# A nanobody against a cyclophilin-like domain

The target was a cyclophilin-like domain-containing protein from Gammaproteobacteria.

Target sequence: MTAQTKINIAIAGQNVHVALDDTPAARAFIAQLPLTLRFEDYGTTEKISYLPNKLTTEGEPPGYTPVTGDFSYYAPWGNIAVFLKDFSYSRGLVRLGHIESGLEVMNQKGEHEGIVTLLK

Starting nanobody, numbered sequentially like the target: QVQLVESGGGLVQPGGSLRLSCAASGFTISSEAMSWVRQAPGEGFEWVSSINSRGITADGDSAKGRFTTSRDDAKNTLYLQMSNLQPEDTGVYYCATIYRGLDIDDFGSWGQGTQVTVSS

A model of the two together, with the target as the first chain:
Amino acid sequence: MTAQTKINIAIAGQNVHVALDDTPAARAFIAQLPLTLRFEDYGTTEKISYLPNKLTTEGEPPGYTPVTGDFSYYAPWGNIAVFLKDFSYSRGLVRLGHIESGLEVMNQKGEHEGIVTLLK
Amino acid sequence: QVQLVESGGGLVQPGGSLRLSCAASGFTISSEAMSWVRQAPGEGFEWVSSINSRGITADGDSAKGRFTTSRDDAKNTLYLQMSNLQPEDTGVYYCATIYRGLDIDDFGSWGQGTQVTVSS
């Protein structure tokens, strides 16, 4: 797998493009697509959405330090976490990829429904 | 003004049960994620269990299968139901607010703790 997998999140006619890492957790996420996810504010740092099924995190680091634009999974609660700001090291947090464009679409206050699809 | 007060600790025999309470004042827990941690004599803090505002729990190895964390947002109170207690469970039990992490360094407000002693 040398080509980077990309996904689109469509929110109210706007698009968020995410480049996914080639990791077991990211592949597990891809296997659930397409999804309709509801993204909600978690503090001012994140947009989160609970997945219908947990991802495997076997073989992933125990945690990591996220940066703005990271598209991540928080294993303890089973949610996607999109980082709108940098945050401290978080045990249980697994990076799935990074937003290439459209972070400002996520950075709108309130709950948003997004249709998540694999890009070719 | 923000305060967390743990109660319900005591002396029990091995195999016994206790229910700990954590009463919050000065803020409402309804939008907070909360944690139980403990400290055995002469040891560092050990994460026991966490619960988010949706009621989703994550349990540490020591709690799995024996302890149940719950919340009553109407009473502004967090609970830890402990069963099949063993001498290794002896320690001071604290509740705390958390943002996300399972690391002690990421915990917010802490209570003063309640002593649990398991001895024959």

All structures and binding effects described here were computed, and none were measured.

## The CDR loops

The first mutant carried T28L in the binder's CDR1, where threonine made no lasting contact with the target. With the starting design as the parent, the change kept predicted affinity near baseline. Leucine found no partner either, which probably explained the indifference, and T28 stayed.

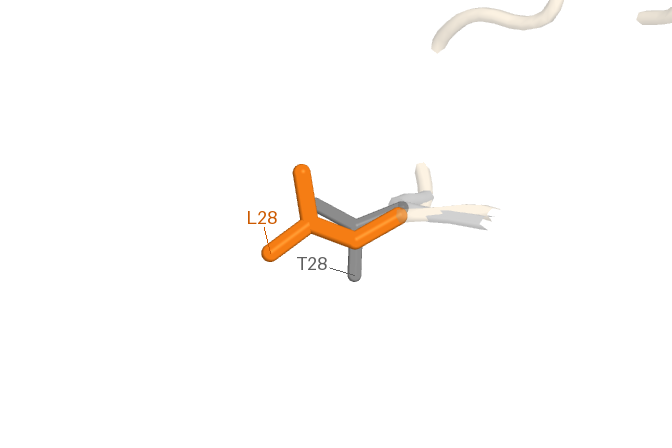
T28L, with no target residue close enough to draw; close-ups show old side chains in gray, new ones in orange and target residues in blue. Throughout, dashed lines are the polar contacts of just the one model drawn; the text follows the consensus of the predictions, so the two can differ.

R54D replaced a CDR2 arginine that formed a salt bridge with target E40 and lay against target Y50. The change appeared severely detrimental to predicted binding. The mutant had no reliable bound model, but a short, negative side chain would plausibly have lost reach to Y50 and repelled E40.

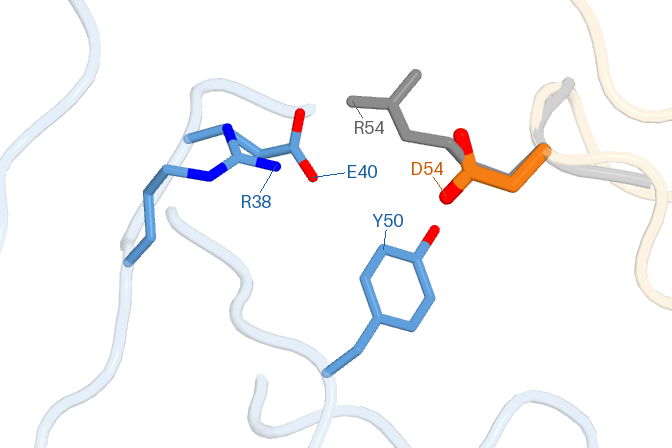
R54D, laid onto the parent's pose, with target R38, E40 and Y50.

In CDR3, R100K altered a residue that paired with target E46, rested on target Y74 and hydrogen-bonded to it through the backbone. This appeared to impair modelled binding greatly, and the complex could not be placed with confidence. Lysine preserved the charge, so arginine's flat, branched guanidinium group probably mattered too.

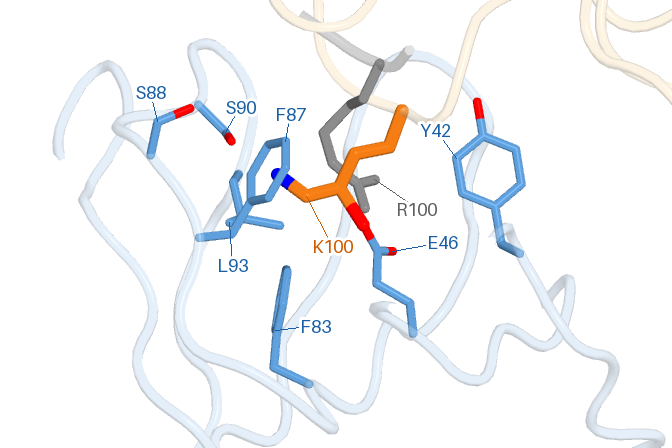
R100K, with target residues including Y42, E46, F83 and F87.

The neighbouring G101, which only grazed target Y74, was changed to tyrosine. For the G101Y mutant, the predicted strength of binding shrank sharply. No dependable pose emerged; the turn may have needed glycine's flexibility or lacked room for a ring.

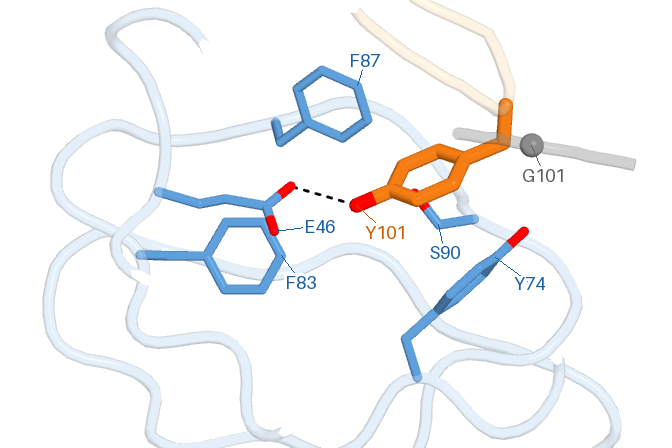
G101Y, with target E46, Y74, F83, F87 and S90.

N52G removed a CDR2 side chain that hydrogen-bonded to target Y50 and sat against target W77. Relative to the parent, it lowered predicted affinity steeply and left the binding mode uncertain. Glycine presumably offered neither the polar group nor the surface that these rings required.

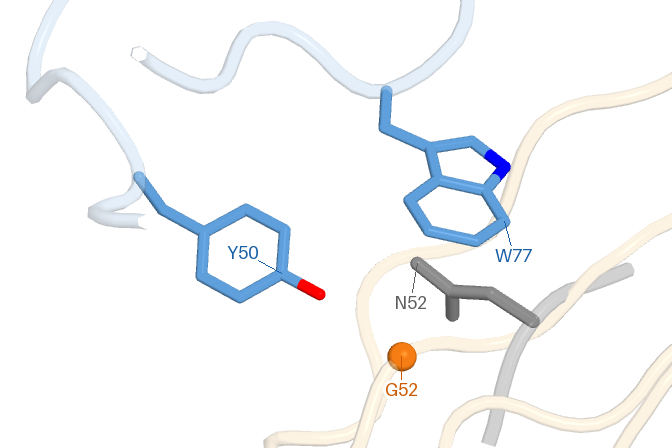
N52G, with target Y50 and W77.

A33V and R54K were made together. A33 in CDR1 touched target W77, while R54 engaged target E40 and Y50. The pair appeared highly detrimental to computed binding, with no trustworthy pose. Valine might have crowded W77, or lysine might have substituted poorly for arginine, but the effects could not be separated.

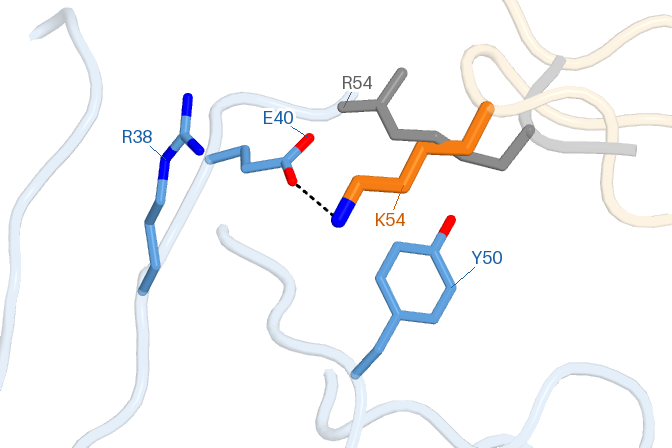
R54K, with target R38, E40 and Y50.

T57Y enlarged a CDR2 residue that merely brushed target P76. It appeared to impair predicted binding severely, and no convincing complex was obtained. The faint original contact did not explain so large an effect.

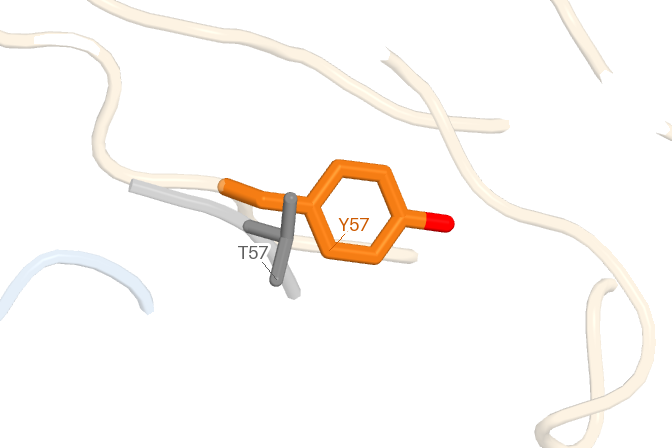
T57Y, with no target residue near enough to be shown.

## CDR3 and the surface around target W77 and R91

The next mutant combined I98T and L102F in CDR3. I98 had no persistent target contact, and L102 made a backbone hydrogen bond to target R91. For this mutant, the predicted strength of binding grew, and it became the parent.

F102 gave up the bond to R91 and settled against target P76 and W77, while T98 lightly touched target Y42. Binder R100 gained contact with target F87 and S90, and the backbone bond to target Y74 passed from R100 to G101. An aromatic ring against proline and tryptophan offered a plausible explanation, although neither change was tested alone against this parent.

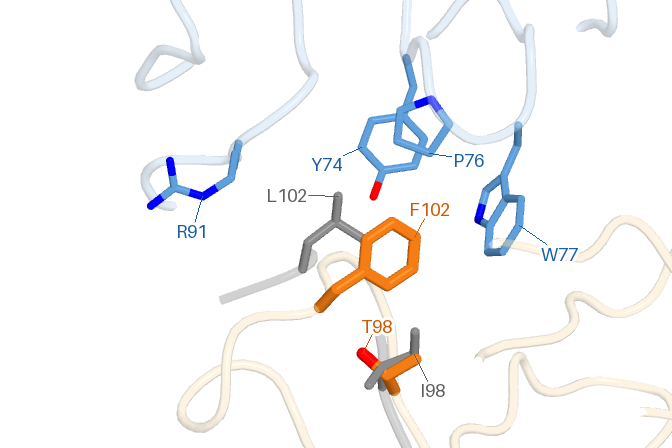
L102F and I98T, with target Y74, P76, W77 and R91.

D103E lengthened the CDR3 acid that formed a salt bridge with target R91. Against the new parent, it raised predicted affinity and was carried forward. The salt bridge remained, so the contacts showed no new partner; the extra methylene may have let the charges meet with less strain.

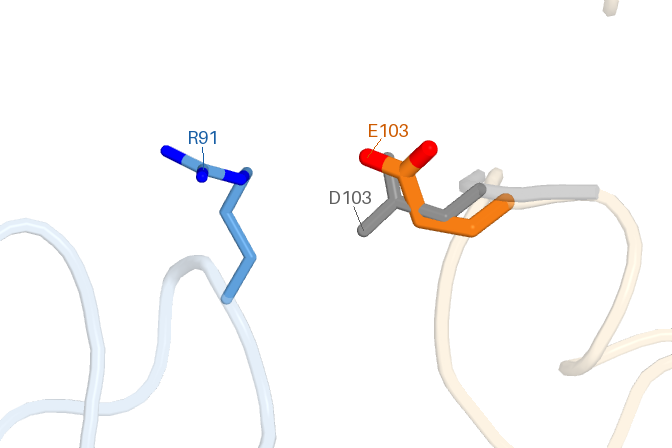
D103E, with target R91.

F102L and E103D together restored the original residues at these positions, where F102 had covered target P76 and W77 and E103 had paired with target R91. The combination appeared detrimental to predicted binding, and the parent stood.

L102 touched P76 and R91 and regained its backbone bond, but missed W77. D103 hydrogen-bonded to the backbone of R91 instead of forming a salt bridge. Binder S50 and A58 also left W77 as A33 met it, and R100 lost target S90. Since T98 was still present, it evidently could not sustain the parent's advantage alone.

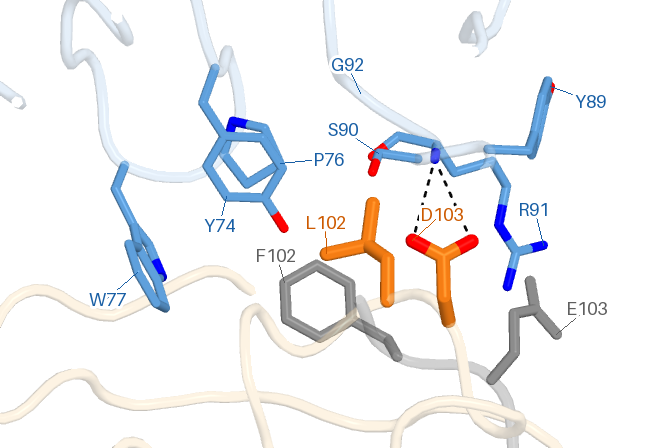
F102L and E103D, with target residues including P76, W77 and R91.

## The target's Y42, Y50 and W77

I56L and Y99W were introduced as a pair. I56 in CDR2 lay across target Y50 and W77. Y99 in CDR3 nestled among target Y42, E46 and F87, with a backbone hydrogen bond to Y42 and side-chain bonds to E46 and the Y42 backbone. The pair appeared to impair modelled binding greatly.

L56 reached only W77. W99 kept the backbone bond and touched Y42, G43 and F87, but lost the bonds made by the tyrosine hydroxyl. Either loss could have contributed.

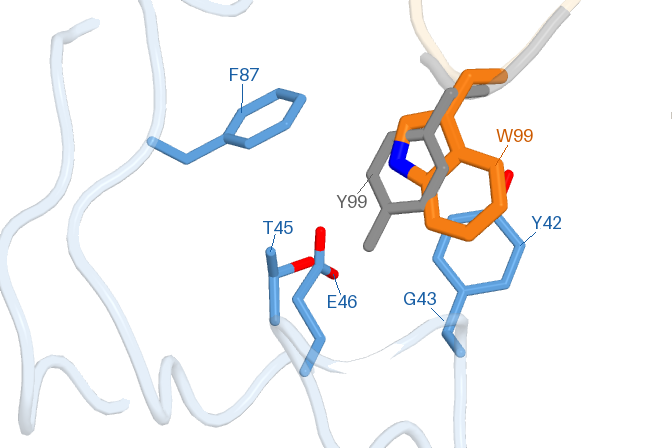
Y99W, with target Y42, G43, T45, E46 and F87.

N52D put an acid in place of the CDR2 amide that contacted target Y50 and W77. For this mutant, the expected strength of binding fell sharply, and its pose was unresolved. Aspartate matched asparagine in size but added charge and could not donate a side-chain hydrogen bond. Together with N52G, this suggested a need for a neutral polar group.

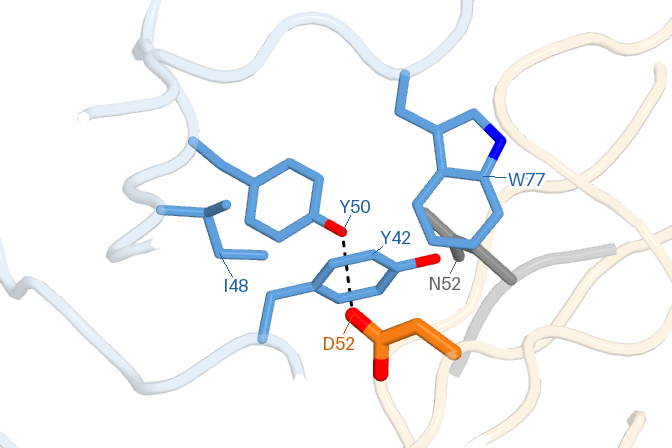
N52D, with target Y42, I48, Y50 and W77.

S50D changed a CDR2 serine that rested against target W77 in the parent. It lowered predicted affinity far below that baseline.

D50 kept the contact and even added a hydrogen bond to W77. Around it, however, binder A58 shifted from W77 to P76, A33 met W77, and F102 picked up target R91. R100 lost target S90, and G101 lost its bond to target Y74. The cost of burying a charge, together with this rearrangement, probably outweighed the new bond.

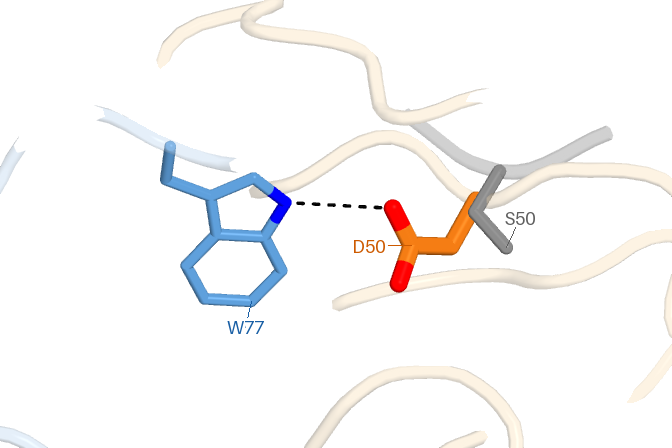
S50D, with target W77.

R54K was then combined with F102L. In this parent, R54 touched target Y50 without bridging to E40, and F102 lay on target P76 and W77. The combination appeared strongly detrimental to predicted binding.

K54 kept Y50 and formed a salt bridge with E40, whereas L102 touched only R91, whose backbone gained a hydrogen bond from binder E103. As in the earlier F102L mutant, binder S50 and A58 left W77, A33 met it, and R100 lost target S90. The recurrence suggested that phenylalanine helped seat the binder, though a cost from lysine could not be excluded.

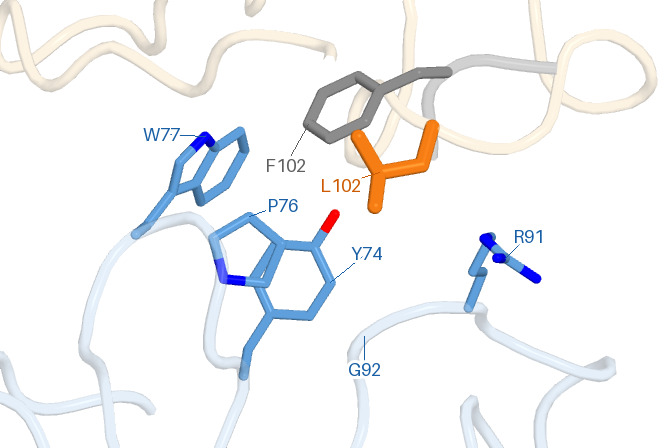
F102L, with target Y74, P76, W77, R91 and G92.

## CDR1 and CDR3 near target Y42 and E46

R100S shortened the CDR3 arginine, which by then paired with target E46 and contacted target Y74, F87 and S90. It appeared to impair predicted binding drastically, leaving no credible bound arrangement. With lysine also disfavored, the site seemed to call for arginine's combination of charge, length and shape.

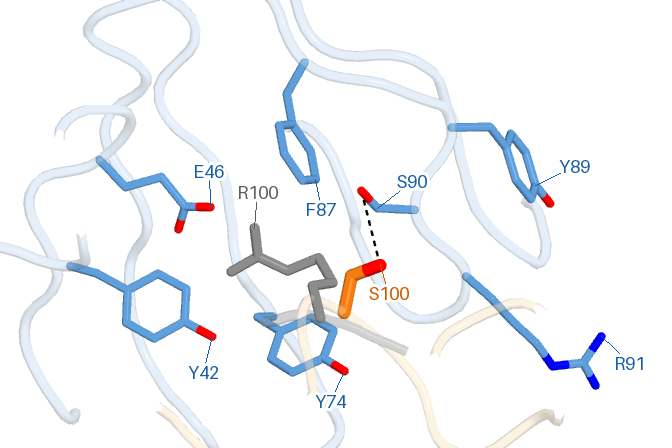
R100S, with target residues including E46, Y74, F87 and S90.

I29D placed an acid at a CDR1 position that had no stable contact with the target. For this mutant, the predicted strength of binding grew, and it became the parent. D29 made no lasting contact either, but nearby binder S31 now leaned on target Y42. The benefit may therefore have come indirectly, through a shift in the loop.

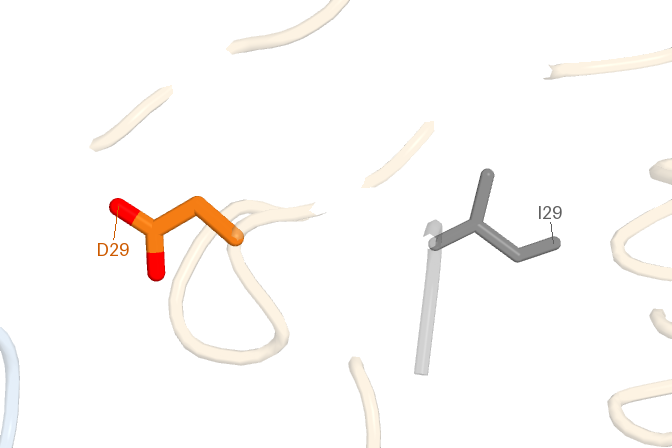
I29D, with the old binder laid onto the new pose and no target residue close enough to draw.

Y99F removed only the hydroxyl of the CDR3 tyrosine, the group bonded to target E46 and the backbone of target Y42. Compared with the parent, it lowered predicted affinity, and Y99 stayed. F99 retained its backbone bond to Y42 and touched Y42, G43 and F87, but lost E46 and the side-chain hydrogen bonds. The same losses had accompanied tryptophan, pointing to the hydroxyl as the useful feature.

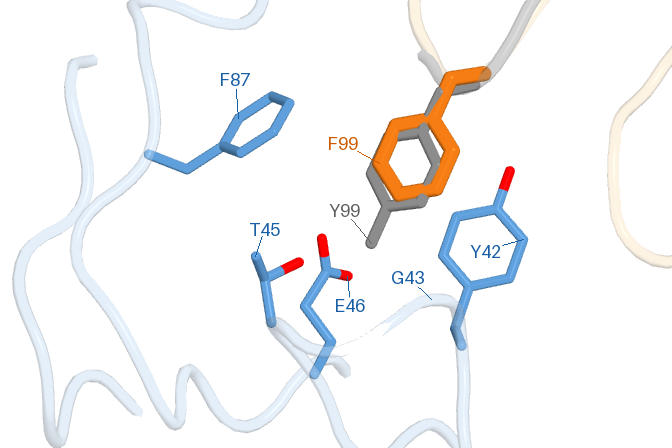
Y99F, with target Y42, G43, T45, E46 and F87.

## The whole interface

The best design carried I29D, I98T, L102F and D103E. It was predicted to bind far better than the starting nanobody, with a confidently modelled interface.

Final sequence: QVQLVESGGGLVQPGGSLRLSCAASGFTDSSEAMSWVRQAPGEGFEWVSSINSRGITADGDSAKGRFTTSRDDAKNTLYLQMSNLQPEDTGVYYCATTYRGFEIDDFGSWGQGTQVTVSS

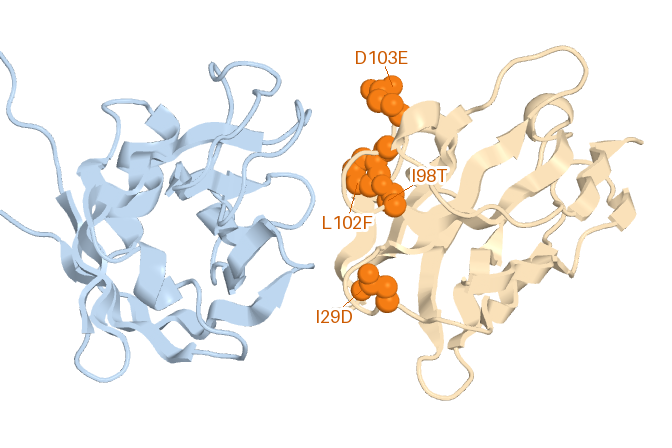
The final complex, with the target in pale blue, the binder in pale orange and side chains that differ from the start as orange spheres.

The predictions favored a CDR3 with tyrosine at 99, bonding to target Y42 and E46, and arginine at 100, pairing with E46 among target Y74, F87 and S90. They preferred glycine at 101 and glutamate at 103, facing target R91. Phenylalanine at 102 suited target P76 and W77, although that evidence came from paired changes.

Around target Y50 and W77, the favored binder had a neutral amide at 52, hydrophobic I56, and small residues at 33, 50 and 58. R54 remained against Y50 despite ending near the like charge of target R38. In CDR1, aspartate at 29 was favored without a direct contact.

The predictions argued against acids at binder positions 50, 52 and 54, glycine at 52, tyrosine at 57 or 101, replacement of R100, and loss of the Y99 hydroxyl. A new hydrogen bond or salt bridge was not enough when the surrounding fit was disturbed.